The binder, a nanobody, covers a patch of an Agaricomycotina maltose O-acetyltransferase made up of a proline-rich N-terminal stretch, helical surfaces bearing basic and hydrophobic side chains, and neighbouring loops. Target and binder are modelled together, so every structure and outcome here is computed rather than measured.

Target sequence: MAPPPFPPGPGQSADQFNNMVAGRAYNGDAYLQALLHRTAALLAEANATISTPDRQKAFAKFIDFRKGDRKGSYIMSPFMCEYGFNISIGDDCFIGPNNTWLDVAPIHIGHRTMIAANTQIYTPSHPILPEERNGLRGPEWAKPITIGDDCWIGGGVIICPGVTIGNGVTVGAGSVVTKDVEDRVVVAGNPARVIKKLPPVGESIDGNYKPVGGDYPKPHLNGVKAEGENGEARSEPTSPLVRPVQL

Starting nanobody: QVQLQESGGGLVQAGGSLRLSCAASGRTFSIYAVGWFRQAPGKEREFVAAITGDGGRTKYVDSVKGRFTISRDNSKNTVYLEMNSLKPEDTAVYYCGAVIAFGSAIMEEDLYDYWGQGTQVTVSS

The predicted pose of the binder on its target:
Amino acid sequence: MAPPPFPPGPGQSADQFNNMVAGRAYNGDAYLQALLHRTAALLAEANATISTPDRQKAFAKFIDFRKGDRKGSYIMSPFMCEYGFNISIGDDCFIGPNNTWLDVAPIHIGHRTMIAANTQIYTPSHPILPEERNGLRGPEWAKPITIGDDCWIGGGVIICPGVTIGNGVTVGAGSVVTKDVEDRVVVAGNPARVIKKLPPVGESIDGNYKPVGGDYPKPHLNGVKAEGENGEARSEPTSPLVRPVQL
Amino acid sequence: QVQLQESGGGLVQAGGSLRLSCAASGRTFSIYAVGWFRQAPGKEREFVAAITGDGGRTKYVDSVKGRFTISRDNSKNTVYLEMNSLKPEDTAVYYCGAVIAFGSAIMEEDLYDYWGQGTQVTVSS
């Protein structure tokens, strides 16, 4: 999915890069460091950009934002990642500040997913045995992470290597997700466990609290776009703000 | 600094083919994504195709997918656009641009830093 943004320079080799993208064990080398440094420069520019529209343009220089029928996605600064080229984010997403995504392997985010502040997405691993890990001389490898559509990832969440989170999932703040999560559940804890299953679309759920009053547009169905019923979804609203989950 | 020059435009009948070239001068061309954009009379410039510096990622507008192929030869500092099965609606001035980017910005005209002068492509029916 993510070929490199530029070829190896003189005296550099793509061998370790090829191992890395194949999910094989690899070691750092000059070419991987050059890739990291290029992204670090673009990332510093994006994080220093105050205007929300301009900041999202800056992130788009190294992150793939997939288009849809909404007004695009937003990353609040600061944001940290390693390569950027392994990150793919759908439409109508919001990523809160202080997110760190270690994208040694692909990180895929669906549409309309909200990720709150201070969430960490970790694709890389090292050997558990210390004699194999061998400090800076030992290997690293990575497994991809997928988060589906219409998810709400709470603040301070950690997502471990190789995890697939389905659609319509809520992850409680402070959780550590170590295993795949099926569609339409609420998980919480360390390690995260299912604490609630959502009913099919259109059915009620006990204990679903909503604020009273306010001048809100009619809600959309989670995971299903209502055609033409929400013409204001095409307007140019101000950027959304992250609302931390208190679970 | 990067200077870009397009070539290979011309008049062709519908169904025909053309190969456009975007030749660059300047150092470190391999780190630039190169995009082709086109502008028909009275219309805004629109994205056609782009390729990253390594030539690994390519993007195309839907209307040209399967008909156009973008490629690059970094040893010659040149990016090519092979245009097959040409249609009258492909008639436009074609511009190449360059930007240091490898995310979705490679499809966004207003984020490109350098541009060539353009080459005319005319497809007769």
């Amino acid at each position: 999915m993510a070929p490199p943004p530029f070829p190896p320079g003189p005296g550099q080799s793509a061998d370790q890069f090829n191992n890395m993208v194949a999910g094989r064990a690899y070691n750092g080398d000059a070419y991987l460091q050059a890739l990291l440094h290029r992204t670090a420069a673009l990332l510093a520019e994006a994080n220093a950009t105050i205007s929300t529209p301009d900041r999202q343009k800056a992130f788009a220089k190294f992150i793939d934002f997939r288009k849809g029928d909404r007004k695009g996605s937003y990353i609040m600064s600061p944001f940290m990642c390693e390569y950027g080229f392994n990150i793919s984010i759908g439409d109508d997403c919001f990523i809160g500040p202080n997110n760190t995504w270690l994208d040694v392997a692909p990180i895929h985010i669906g549409h309309r997913t909200m990720i709150a502040a201070n969430t960490q997405i970790y694709t890389p691993s090292h050997p558990i045995l210390p004699e194999e890990r061998n400090g800076l001389r030992g290997p690293e490898w990575a497994k991809p992470i997928t988060i589906g559509d219409d998810c709400w990832i709470g603040g301070g969440v950690i997502i471990c290597p190789g995890v697939t989170i389905g659609n319509g999932v809520t992850v409680g703040a402070g959780s550590v997700v170590t295993k795949d999560v099926e569609d339409r559940v609420v998980v919480a804890g360390n390690p995260a466990r299912v604490i609630k299953k959502l009913p099919p679309v259109g059915e009620s759920i006990d204990g679903n609290y909503k604020p009273v009053g306010g001048d809100y547009p009619k809600p959309h169905l989670n995971g299903v776009k209502a055609e033409g019923e929400n013409g204001e979804a095409r307007s140019e609203p101000t950027s959304p703000l992250v609302r931390p989950v208190q679970l | 600094q990067v200077q870009l020059q397009e070539s290979g435009g011309g008049l062709v009948q519908a169904g025909g083919s053309l190969r456009l070239s975007c030749a660059a001068s300047g150092r470190t061309f391999s780190i630039y994504a190169v995009g082709w954009f086109r502008q028909a009379p009275g219309k805004e410039r629109e994205f056609v195709a782009a390729i990253t510096g390594d030539g690994g990622r390519t993007k195309y507008v839907d209307s040209v997918k399967g008909r156009f192929t973008i490629s690059r030869d970094n040893s010659k500092n040149t990016v090519y656009l092979e245009m097959n099965s040409l249609k009258p609606e492909d008639t436009a001035v074609y511009y190449c641009g360059a930007v240091i980017a490898f995310g979705s910005a490679i499809m966004e005209e207003d984020l490109y830093d350098y541009w060539g002068q353009g080459t005319q492509v005319t497809v007769s029916s």

Numbering runs sequentially along each chain, with no antibody scheme. Substitutions are always in the binder, and each mutant is compared with the baseline, the best design up to that point.

We begin in CDR3 with S104T. Ser104 lies against the target's Asp64 and Phe65 and hydrogen-bonds to the backbone of Ala60, Ile63 and Phe65. With S104T installed, the nanobody is predicted to be an inferior binder. The mutant cannot be placed reliably on the target. Threonine keeps the hydroxyl, but its extra methyl may crowd this closely bonded stretch.

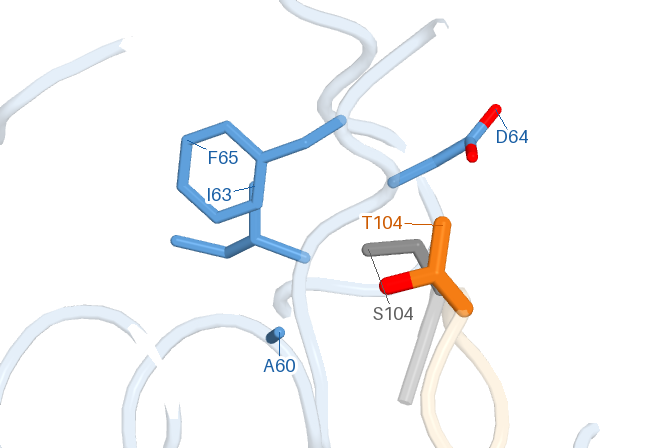
S104T beside target Ala60, Ile63, Asp64 and Phe65, with the old side chain gray, the new one orange and the target's residues blue. These views use one predicted model apiece and draw its polar contacts as dashes; the text goes by what most predictions agree on, which may be fewer bonds.

In CDR2, D54S replaces an aspartate that rests on the target's Pro4, Phe6 and Pro7 and makes a main-chain hydrogen bond with Pro5. With D54S, predicted binding improves greatly. Serine keeps that bond and the contacts with Pro4 and Phe6, lets go of Pro7, and adds a hydrogen bond to the Pro4 backbone. A small neutral donor probably suits this nonpolar stretch better than a carboxylate with no countercharge. Ser54 joins the baseline.

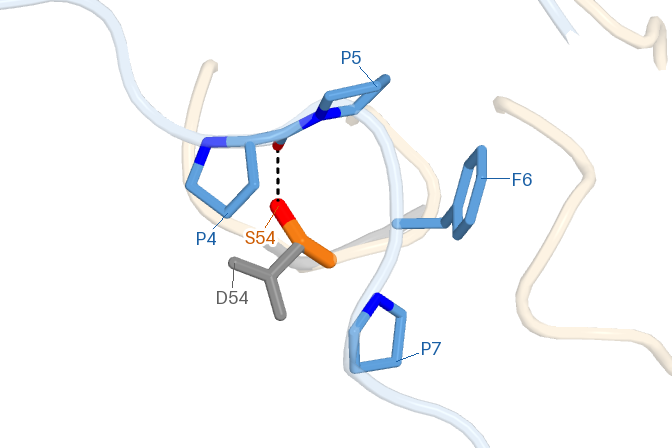
D54S with target Pro4, Pro5, Phe6 and Pro7.

S54F then puts an aromatic ring in place of that serine, which touches target Pro4 and Phe6. Computed binding after S54F is much weaker. No dependable docking emerges. Rings often stack well on prolines, but this one cannot supply the hydroxyl's hydrogen bond, which may matter more.

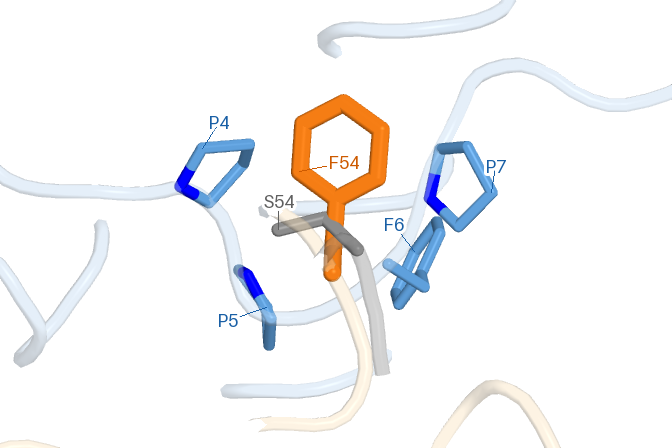
S54F with target Pro4 through Pro7.

Nearby, G56V adds a side chain to a glycine that only grazes the target's Pro3. With G56V installed, the model predicts a far inferior binder. Valine does settle against Pro3, so the contacts do not explain the loss. Perhaps the loop needs a backbone conformation that glycine adopts more easily.

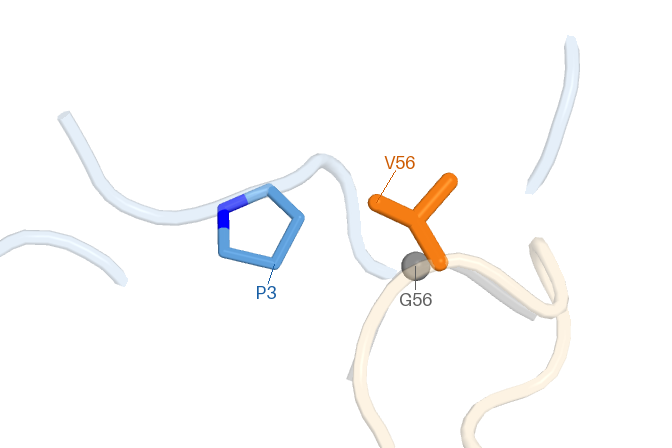
G56V with target Pro3.

Back in CDR3, one mutant combines F102L and G103T. Phe102 sits among the target's Pro5, Leu42, Phe62 and Phe85, and both it and Gly103 make main-chain hydrogen bonds with Lys61. With this pair, modelled binding weakens sharply. The complex becomes uncertain. Leucine may underfill the hydrophobic pocket, or threonine may distort the backbone, and we cannot separate the two effects.

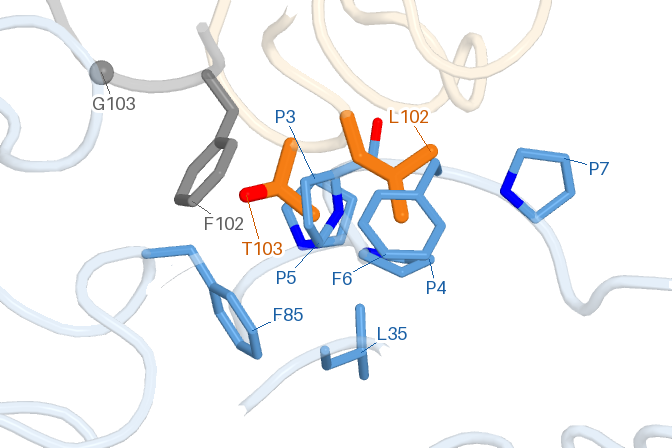
F102L and G103T overlaid on the baseline pose, with target Pro3 through Pro7, Leu35 and Phe85.

F102I changes only the residue in that pocket, trading the ring for a branched aliphatic group. Binding after F102I is predicted to be much weaker. The model finds no convincing placement. Hydrophobicity alone seems insufficient, and the target's Phe62 and Phe85 probably favor a flat aromatic partner.

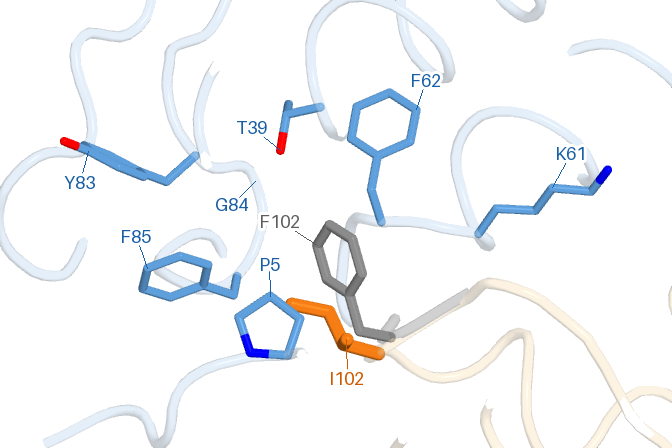
F102I overlaid on the baseline pose, with target residues including Pro5, Phe62, Tyr83 and Phe85.

A105F enlarges an alanine that lies against the target's Ala60 and Lys61 and shares a backbone hydrogen bond with Ala60. With A105F installed, we expect a far inferior binder. Its position on the target is unresolved. The loop runs close to the helix here, and a ring would likely push the two apart.

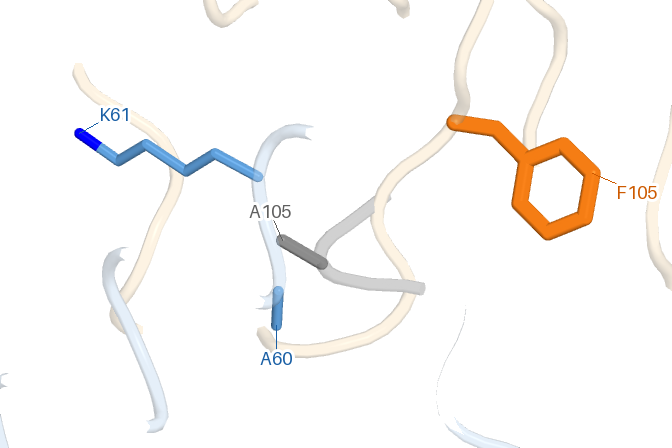
A105F overlaid on the baseline pose, with target Ala60 and Lys61.

The next mutant pairs I31L in CDR1 with L111I in CDR3. In the baseline, Ile31 just brushes the target's Phe6 and Arg38, while Leu111 leans on Lys57. With these substitutions, predicted binding improves. Leu31 now sits against Phe6, and Ile111 against Lys61. Moving the branch points plausibly gives a closer hydrophobic fit, though neither change can be credited alone. Both are carried forward.

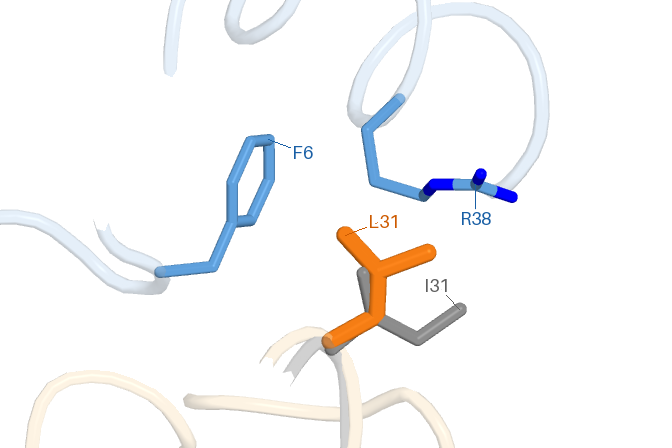
I31L with target Phe6 and Arg38.

R57D and A105L also come together. The binder's Arg57 makes only glancing contact with target Ala2, Pro3, Asp64 and Phe85, and Ala105 is still held against Ala60. Computed binding after the pair is much weaker. No well-defined complex results. Aspartate could repel the target's Asp64, and leucine could crowd the helix as phenylalanine seemed to, so either might be responsible.

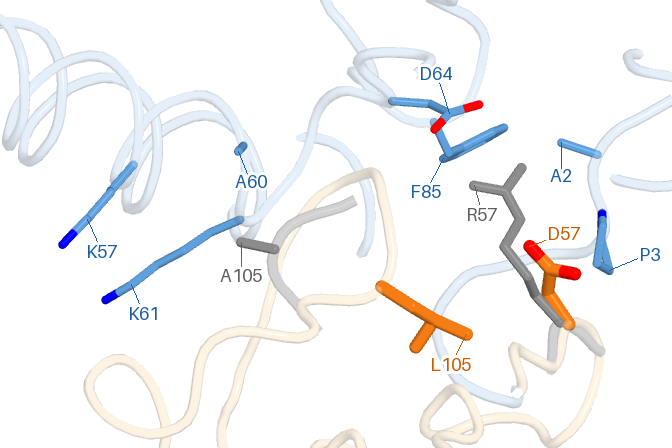
R57D and A105L overlaid on the baseline pose, with target residues including Pro3, Ala60, Lys61 and Asp64.

G103Y alters the glycine whose backbone hydrogen-bonds to the target's Lys61. With G103Y installed, the prediction is a far inferior binder. The docking is again unreliable. Glycine probably provides the clearance or flexibility needed for the two main chains to meet.

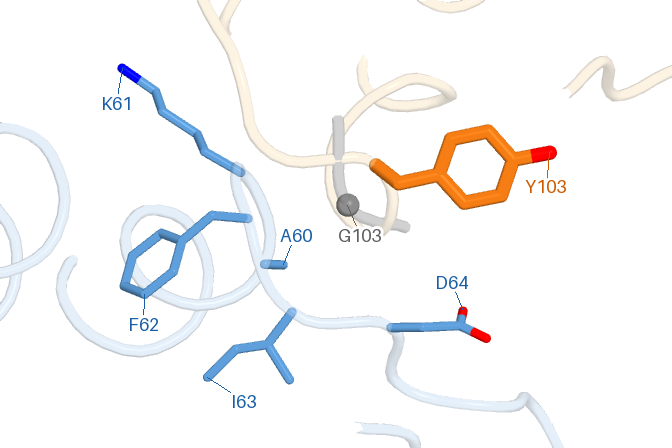
G103Y overlaid on the baseline pose, with target Ala60 through Asp64.

I100Y and A101D change adjacent CDR3 residues, which touch the target's Arg38 and Lys61 respectively. With both, modelled binding weakens severely. The mutant has no trustworthy orientation. Tyrosine beside arginine and aspartate beside lysine are reasonable pairings in principle, but one or both side chains may not fit.

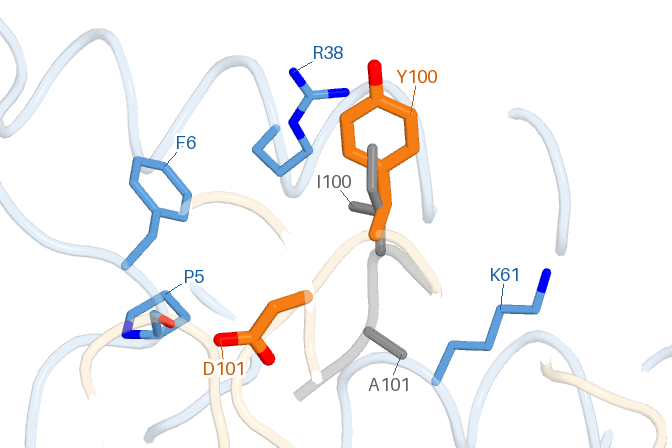
I100Y and A101D overlaid on the baseline pose, with target Pro5, Phe6, Arg38 and Lys61.

A101L changes just the alanine resting on target Lys61. Binding after A101L is expected to be much weaker. The model cannot settle on an arrangement. Since both mutants with a larger residue here fare badly, one charged and one nonpolar, limited space is the simplest inference.

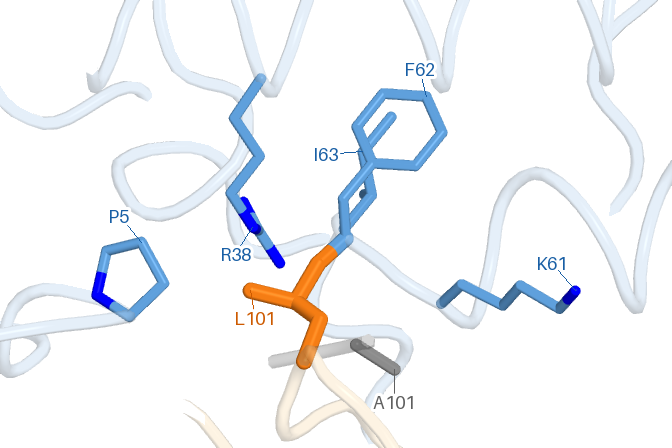
A101L with target Pro5, Arg38, Lys61, Phe62 and Ile63.

F102A removes the ring that contacts target Pro5, Leu42, Phe62 and Phe85. With F102A installed, the nanobody is computed to be a far inferior binder. Its placement is in doubt, as with leucine and isoleucine here. A methyl group would leave the pocket largely empty, which supports reading Phe102 as an anchor.

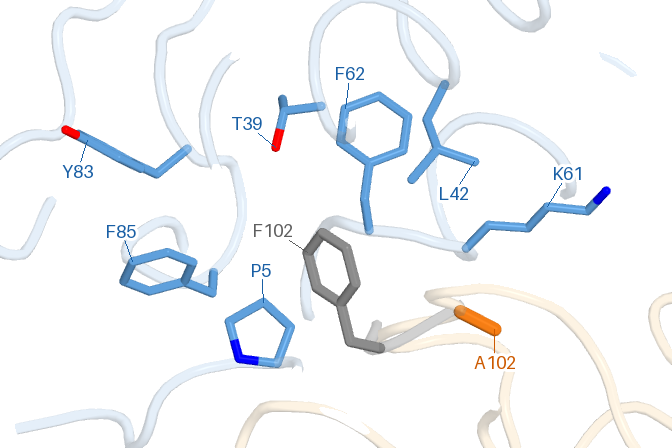
F102A overlaid on the baseline pose, with target residues including Pro5, Leu42, Phe62 and Phe85.

I100E introduces a charge where isoleucine lies along the target's Arg38. With I100E, predicted binding improves. Glutamate preserves that contact and adds a salt bridge to Arg38, while Ile111 picks up contact with target Lys57. The likely advantage is that glutamate can both follow the arginine's stem and pair with its charged tip. Glu100 enters the baseline.

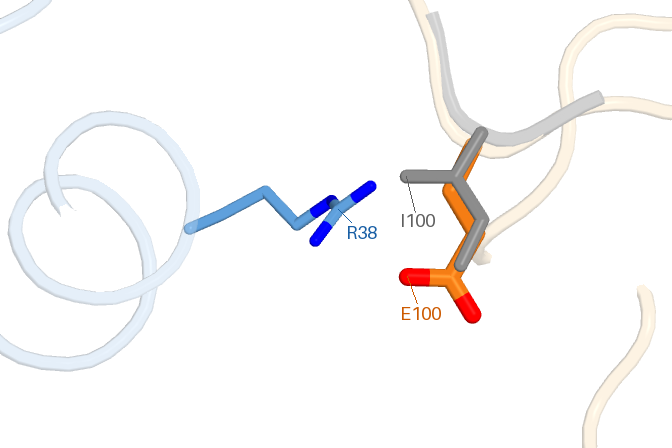
I100E with target Arg38.

S54F now returns on this updated background, where serine still touches target Pro4 and Phe6 and bonds to the Pro4 backbone. Modelled binding after S54F is weaker. This time the complex is defined: the ring contacts Pro4, Phe6 and Pro7, the main-chain bond with Pro5 survives, and the binder's Lys59 gains a salt bridge to target Asp64. The bond to Pro4 is gone, however, and the added contacts apparently do not make up for it. Ser54 stays.

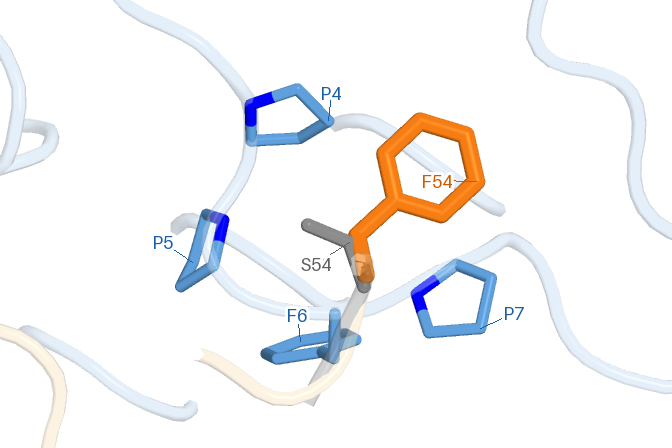
S54F on the updated background, with target Pro4 through Pro7.

I111P replaces the isoleucine that spans the target's Lys57 and Lys61. With I111P installed, we predict a far inferior binder. No credible binding mode appears. Proline has less reach toward the lysine stems, and its constrained backbone may reshape CDR3.

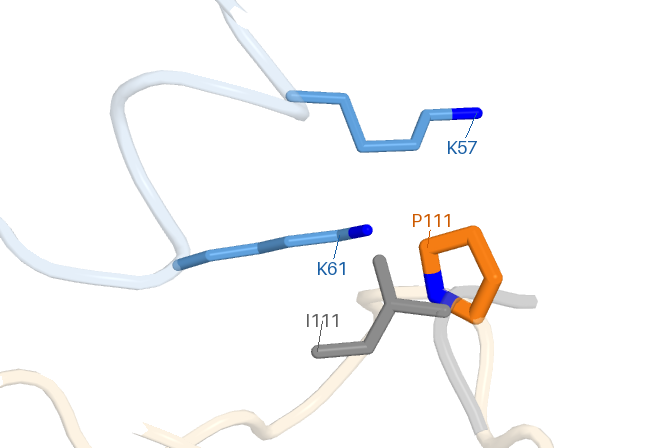
I111P overlaid on the baseline pose, with target Lys57 and Lys61.

R57K shortens the binder's Arg57, which in this baseline lies against target Asp64 and forms a salt bridge with it. With R57K, predicted binding holds roughly steady. Lysine retains the salt bridge without the close packing, suggesting that the charge matters more than the shape. The baseline keeps arginine.

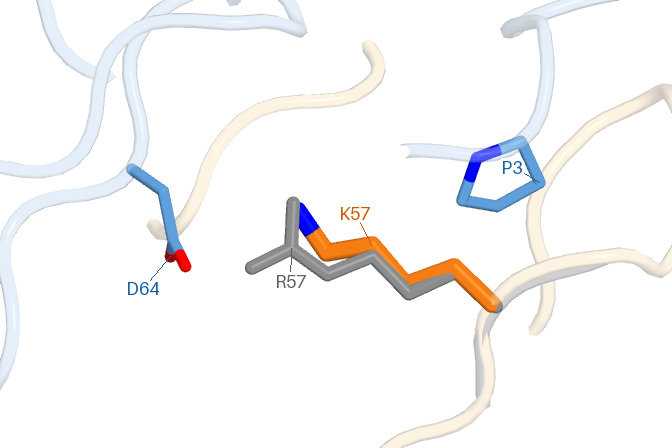
R57K with target Pro3 and Asp64.

The best design overall carries I31L, D54S, I100E and L111I. It is predicted to bind far better than the starting nanobody, and its interface is modelled with confidence.

Final nanobody: QVQLQESGGGLVQAGGSLRLSCAASGRTFSLYAVGWFRQAPGKEREFVAAITGSGGRTKYVDSVKGRFTISRDNSKNTVYLEMNSLKPEDTAVYYCGAVEAFGSAIMEEDIYDYWGQGTQVTVSS

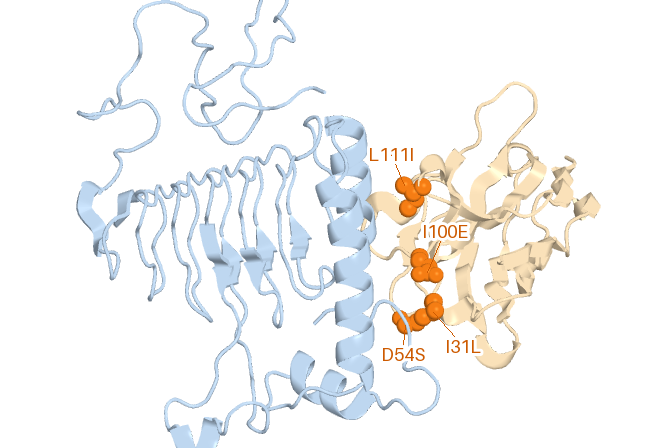
The final complex, with the target pale blue, the binder pale orange and the side chains that differ from the start as orange spheres.

For this target, the predictions favor a CDR3 that seats Phe102 among the target's Pro5, Leu42, Phe62 and Phe85 and hydrogen-bonds along the backbone from Ala60 to Phe65. The binder residues around that anchor do best when small: Ala101, Gly103, Ser104 and Ala105. Against the target's proline-rich stretch, the preference is for a small neutral donor at binder position 54 and glycine at 56. Leu31 against target Phe6 and Ile111 against the lysine stems are favored as a pair.

The charged target residues are best met with opposite charges: Glu100 for Arg38, arginine or lysine at binder position 57 for Asp64, and the unaltered Asp110 for Lys57. The predictions argue against replacing the Phe102 ring with an aliphatic group, adding bulk beside it, branching at 56 or 104, aspartate or phenylalanine at 54, and proline at 111.